Q: How does a nanobody grip a helical surface where greasy and aromatic side chains lie among charged ones?

A: It has to cover the nonpolar patches while leaving polar groups with partners or access to water. Here that surface belongs to a kinesin light chain from Adineta, possibly just one domain of it. All structures and binding effects are computed, and none is measured.

Q: The target sequence is: MGDYSRALSSYEQALHIQQASLPSNHPDVASSYNNIGSVYRNMGDYSRALSSHEQALHIQQASLPSNHPDVASSYNNIGNVYSDMGDYPNACLFYECALEIGQQVLPSTHSHLQLYKRKVEETQTYYHYTWFS

The starting nanobody is: QVQLVESGGGLVQPGGSLRLSCAASGFDFMFYALNWYRQVPGQGLEWVTSISLAGRTKYADSVKGRFTVSRDNPKSTVSLQMNSLKPEDTGVYYCMARRVTRPGERHWGQGTQVTVSS

Numbering runs sequentially along each chain, with no antibody scheme, and the starting design is the first reference. What does S50N/R99Y do to the binder?

A: In CDR2, S50 lies against target W131 and F132, while R99 in CDR3 forms a salt bridge with target E54. The variant ranks worse. It has no reliable pose; losing the charge pair may matter, but the two substitutions cannot be separated.

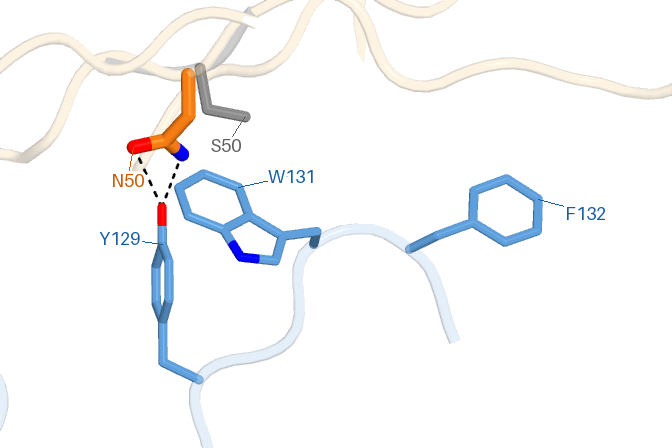
S50N near target Y129, W131 and F132, with the old side chain gray, the new one orange and target residues blue. The close-ups each come from a single predicted structure, whose polar contacts are dashed; the text counts only contacts that most of the models share.

Q: What about G104P in CDR3?

A: G104 has no lasting contact with the target. The substitution is expected to enhance affinity and enters the reference. Proline makes no steady contact either, but binder R98 gains a hydrogen bond to the target W131 backbone, and binder V100 packs and hydrogen-bonds against target N90. Binder T101 lets go of target N90 and F94. Proline probably restricts the loop to a useful shape.

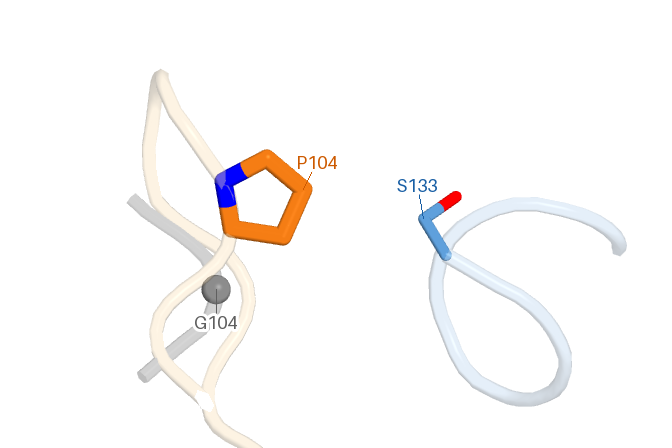
G104P with target S133.

Q: And F31L in CDR1?

A: The F31 ring rests against target E54, L57, H58 and F94. This variant is a poorer predicted binder. Leucine keeps only E54, and binder R98 stops packing against target W131. A smaller, branched side chain seems unable to span the patch.

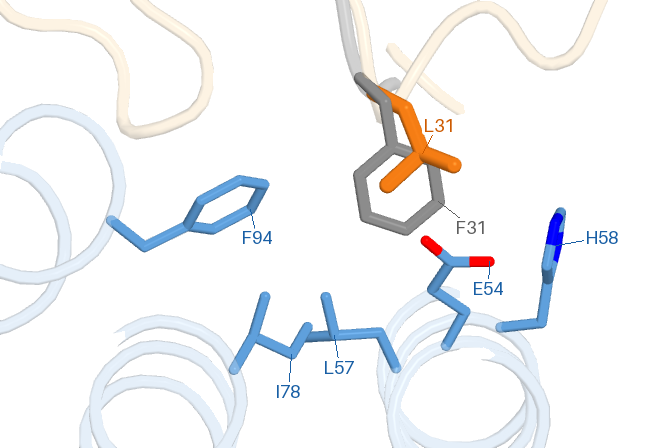
F31L among target E54, L57, H58, I78 and F94.

Q: How does L53R/R106F fare?

A: Binder L53, in CDR2, sits on target L93, F94 and C97; R106, in CDR3, hydrogen-bonds to the target S133 backbone. The pair ranks far worse, and its placement is uncertain. Putting a charge on a nonpolar patch and removing a hydrogen-bond donor could each contribute.

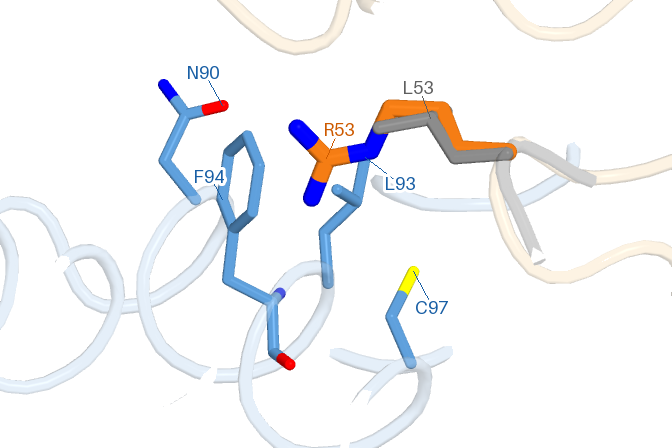
L53R overlaid on the reference pose, with target N90, L93, F94 and C97.

Q: What happens with D28E/F31Y in CDR1?

A: Binder D28 hydrogen-bonds to target H58, beside the patch that F31 covers. Together the substitutions are expected to reduce affinity sharply. No dependable pose emerges. The longer acid or the added hydroxyl might fit badly, though neither is isolated here.

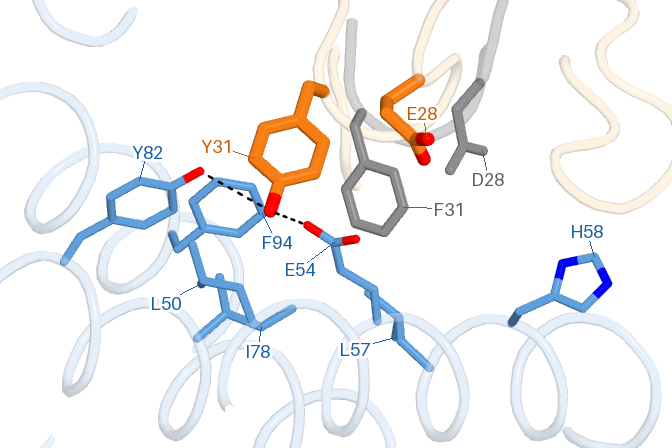
D28E/F31Y with target L50, E54, L57, H58, I78, Y82 and F94.

Q: What does A54G do in CDR2?

A: The alanine methyl nestles against target C97 and E100. Removing it is expected to hurt. Glycine only grazes those residues, so the methyl likely supplies useful packing, and it may also steady the loop.

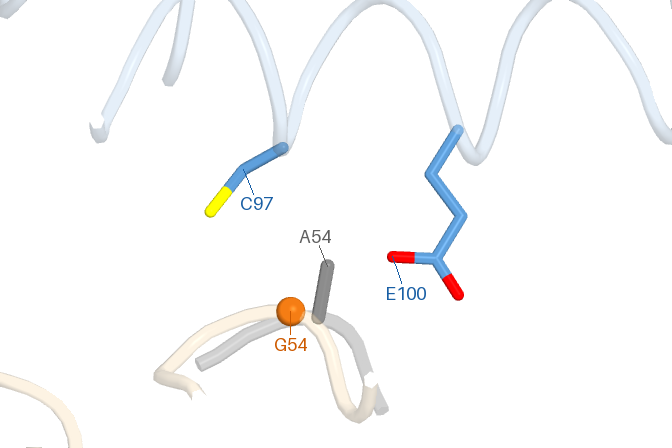
A54G beside target C97 and E100.

Q: And D28S?

A: This replaces the binder carboxylate that pairs with target H58. The variant ranks far worse. Its binding mode is unresolved, but serine is shorter and uncharged and plausibly cannot reproduce that interaction.

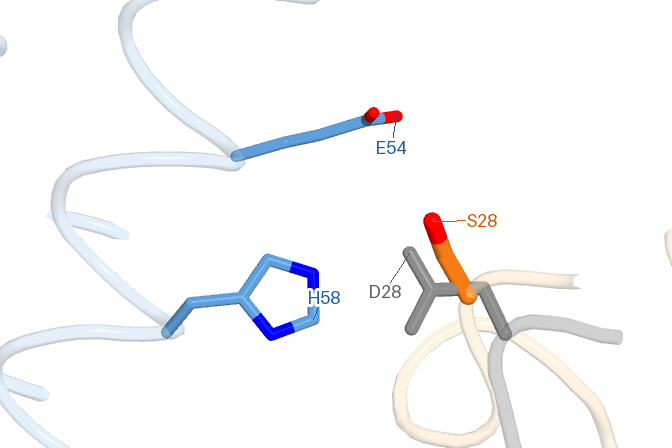
D28S with target E54 and H58.

Q: What about S50L/A54K in CDR2?

A: In the reference, S50 touches target W131, and A54 touches target C97 and E100. The result is a much poorer predicted binder, with no trustworthy pose. Both substitutions add bulk where small residues meet the target, so crowding at either site could outweigh any attraction between lysine and target E100.

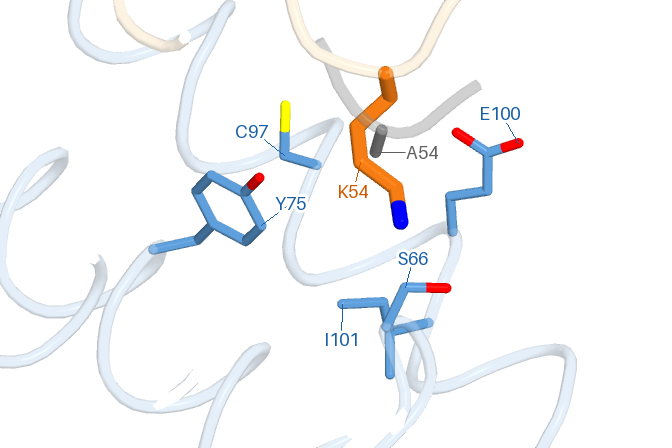
A54K with target S66, Y75, C97, E100 and I101.

Q: How does D28Q compare?

A: Again the starting point is the aspartate's hydrogen bond to target H58. Glutamine is expected to reduce affinity greatly. The complex has no well-defined arrangement. Taken with serine, and less directly glutamate, this suggests that aspartate's particular reach and charge suit the position.

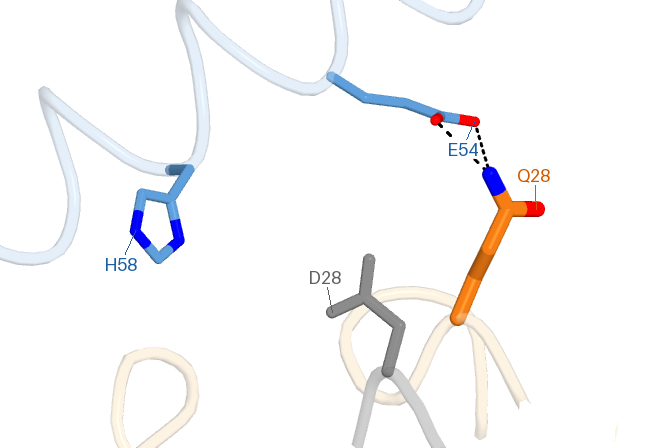
D28Q with target E54 and H58.

Q: What comes of K58V/R98K?

A: Binder K58, in CDR2, lies on target W131. R98, in CDR3, hydrogen-bonds to the W131 backbone and packs against W131 and S133. The combination ranks better and becomes the reference, alongside G104P. V58 keeps the tryptophan contact, K98 bonds to the target T130 backbone, and framework W47 settles against target F132. Valine may suit the aromatic surroundings while lysine retains a donor, but the credit cannot be divided.

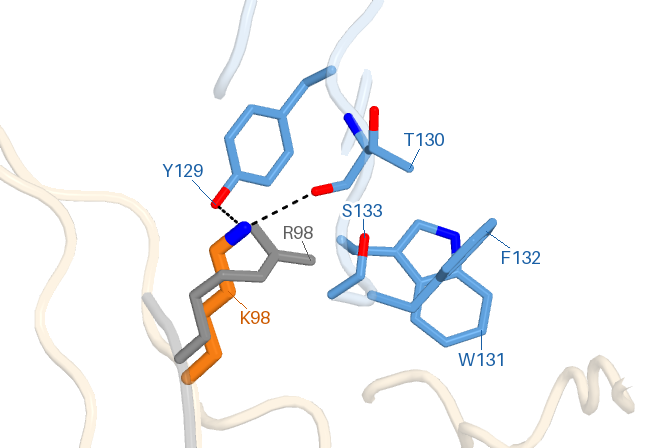
R98K with target Y129, T130, W131, F132 and S133.

Q: And T101H in CDR3?

A: By now binder T101 has no persistent target contact. Histidine is expected to hurt. It merely brushes target Y82 and N90, and those contacts do not explain the decline.

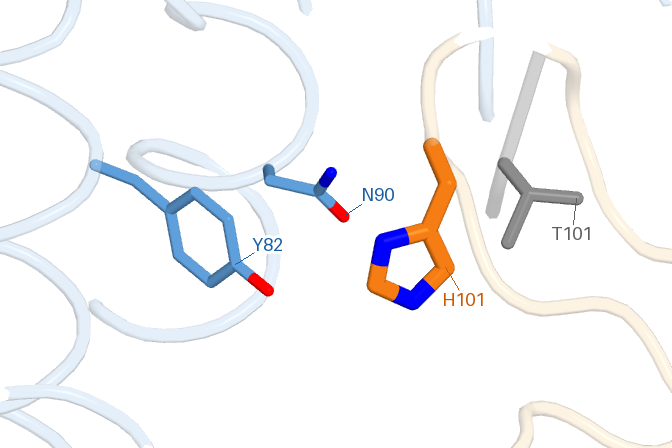
T101H near target Y82 and N90.

Q: What does V100T change?

A: Binder V100, also in CDR3, packs against target N90. The variant ranks about the same, so valine stays. Threonine hydrogen-bonds to N90 through both backbone and side chain, and binder R102 gains a salt bridge with target D87. The new polar contacts may only repay the cost of shedding water.

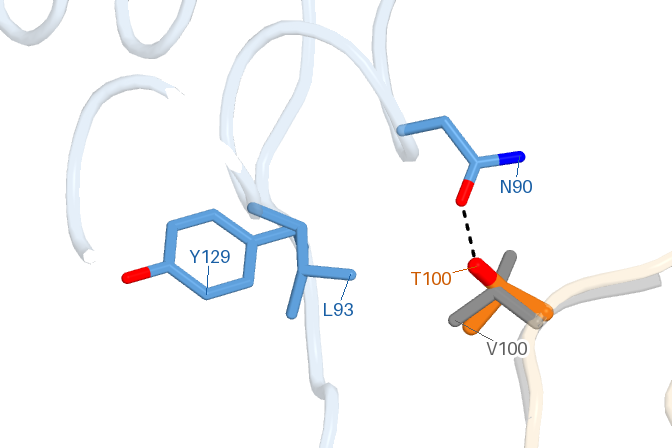
V100T with target N90, L93 and Y129.

Q: How about R56N in CDR2?

A: Binder R56 lies against target E100. With asparagine, the design is a far poorer predicted binder. Its docking is uncertain; the short, neutral side chain may lose both packing and a favorable charge near the glutamate.

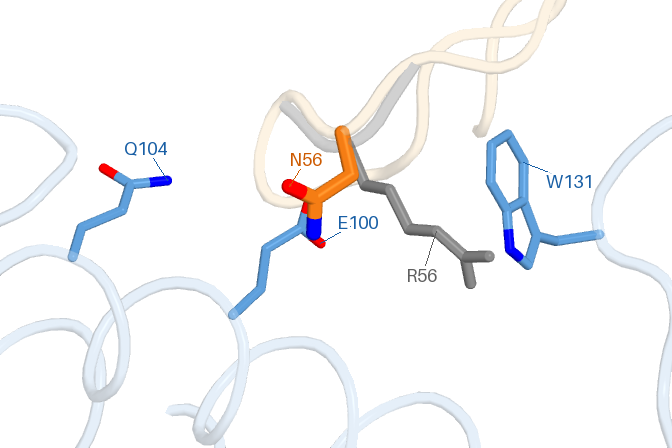
R56N overlaid on the reference pose, with target E100, Q104 and W131.

Q: What is the effect of A33L in CDR1?

A: Binder A33 touches target W131. Leucine is expected to help, and it joins the reference. It reaches target L93 as well as W131, apparently filling nonpolar space between them. Binder K98 also gains a hydrogen bond to the target S133 backbone, and binder R102 forms a salt bridge with target D87.

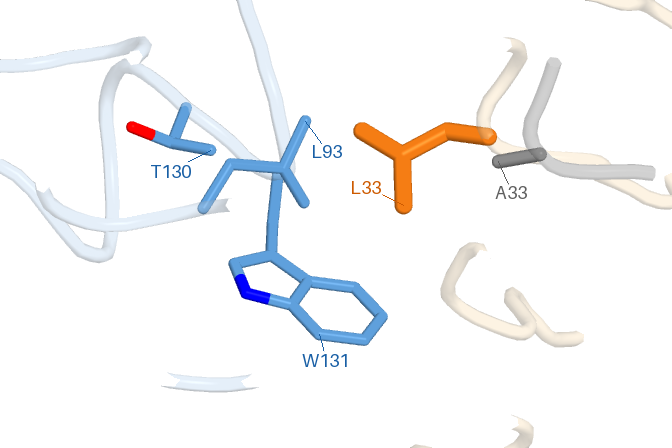
A33L with target L93, T130 and W131.

Q: And A54Q?

A: In this reference, binder A54 is surrounded by target Y75, C97, E100 and I101. Glutamine ranks far worse. No convincing pose is found. Given the glycine result and the pair containing lysine, the space seems to fit a methyl and little more.

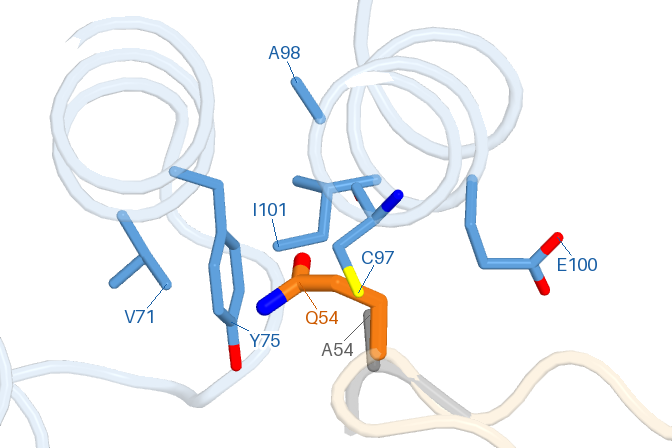
A54Q overlaid on the reference pose, with target V71, Y75, C97, A98, E100 and I101.

Q: What happens with L33E/K98E?

A: Binder L33 packs against target L93 and W131, while K98 donates hydrogen bonds to the backbone of target T130 and S133. A large loss of affinity is predicted. E33 holds no stable contact, and E98 only skims target W131 and F132. Binder W47, S50 and S52 also lose their packing on those aromatics. Carboxylates probably suit neither a greasy patch nor backbone carbonyls, although their separate costs are unknown.

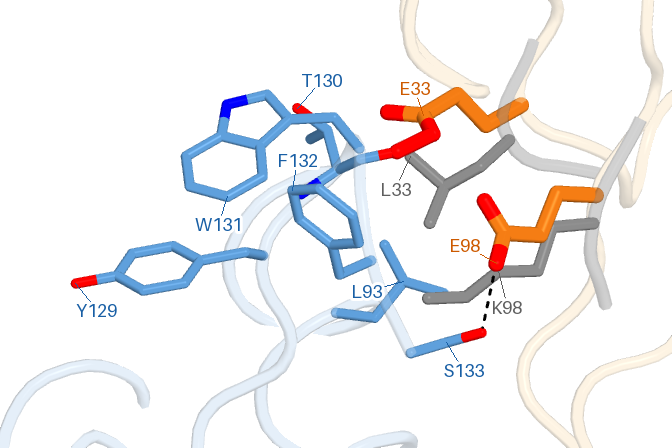
L33E/K98E with target L93, Y129, T130, W131, F132 and S133.

Q: Which design comes out best overall?

A: The one carrying A33L/K58V/R98K/G104P, which ranks far better than the start and has a confidently predicted interface. Its sequence is: QVQLVESGGGLVQPGGSLRLSCAASGFDFMFYLLNWYRQVPGQGLEWVTSISLAGRTVYADSVKGRFTVSRDNPKSTVSLQMNSLKPEDTGVYYCMAKRVTRPPERHWGQGTQVTVSS

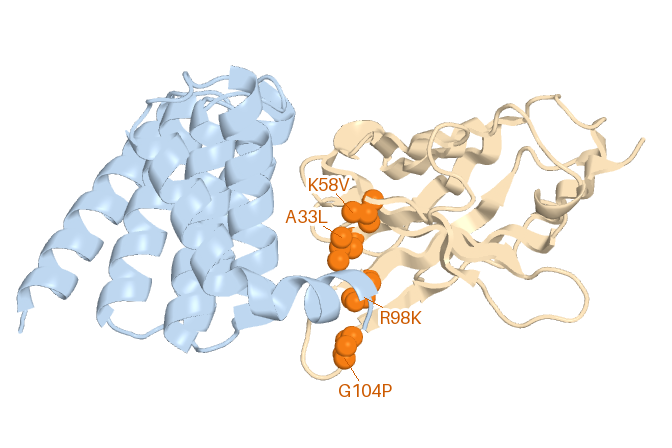
The whole final complex, with the target pale blue, the binder pale orange and side chains that differ from the start as orange spheres.

Q: So what does this target want from a binder?

A: The predictions favor close nonpolar packing bordered by well-placed polar groups. Around target H58, that means aspartate at binder position 28 and phenylalanine at 31, with binder M30 packing nearby and R99 paired with target E54. On the helix bearing target L93, F94, C97 and E100, they favor alanine at binder 54 and arginine at 56, with binder L53 covering the greasy stretch.

The target's W131 and F132 are best served in these models by binder L33, W47 and V58, with small serines at 50 and 52, and with K98 and R106 bonding to the neighboring target backbone. Proline at binder 104 appears to help through loop shape. Support for binder positions 50, 53, 58, 98, 99 and 106 is less direct, since they change only in pairs.

The predictions argue against replacing binder D28 or R56, shrinking F31, resizing A54, putting histidine at 101, or introducing acids at 33 and 98 together. An extra hydrogen bond, as with threonine at binder 100, need not improve predicted affinity.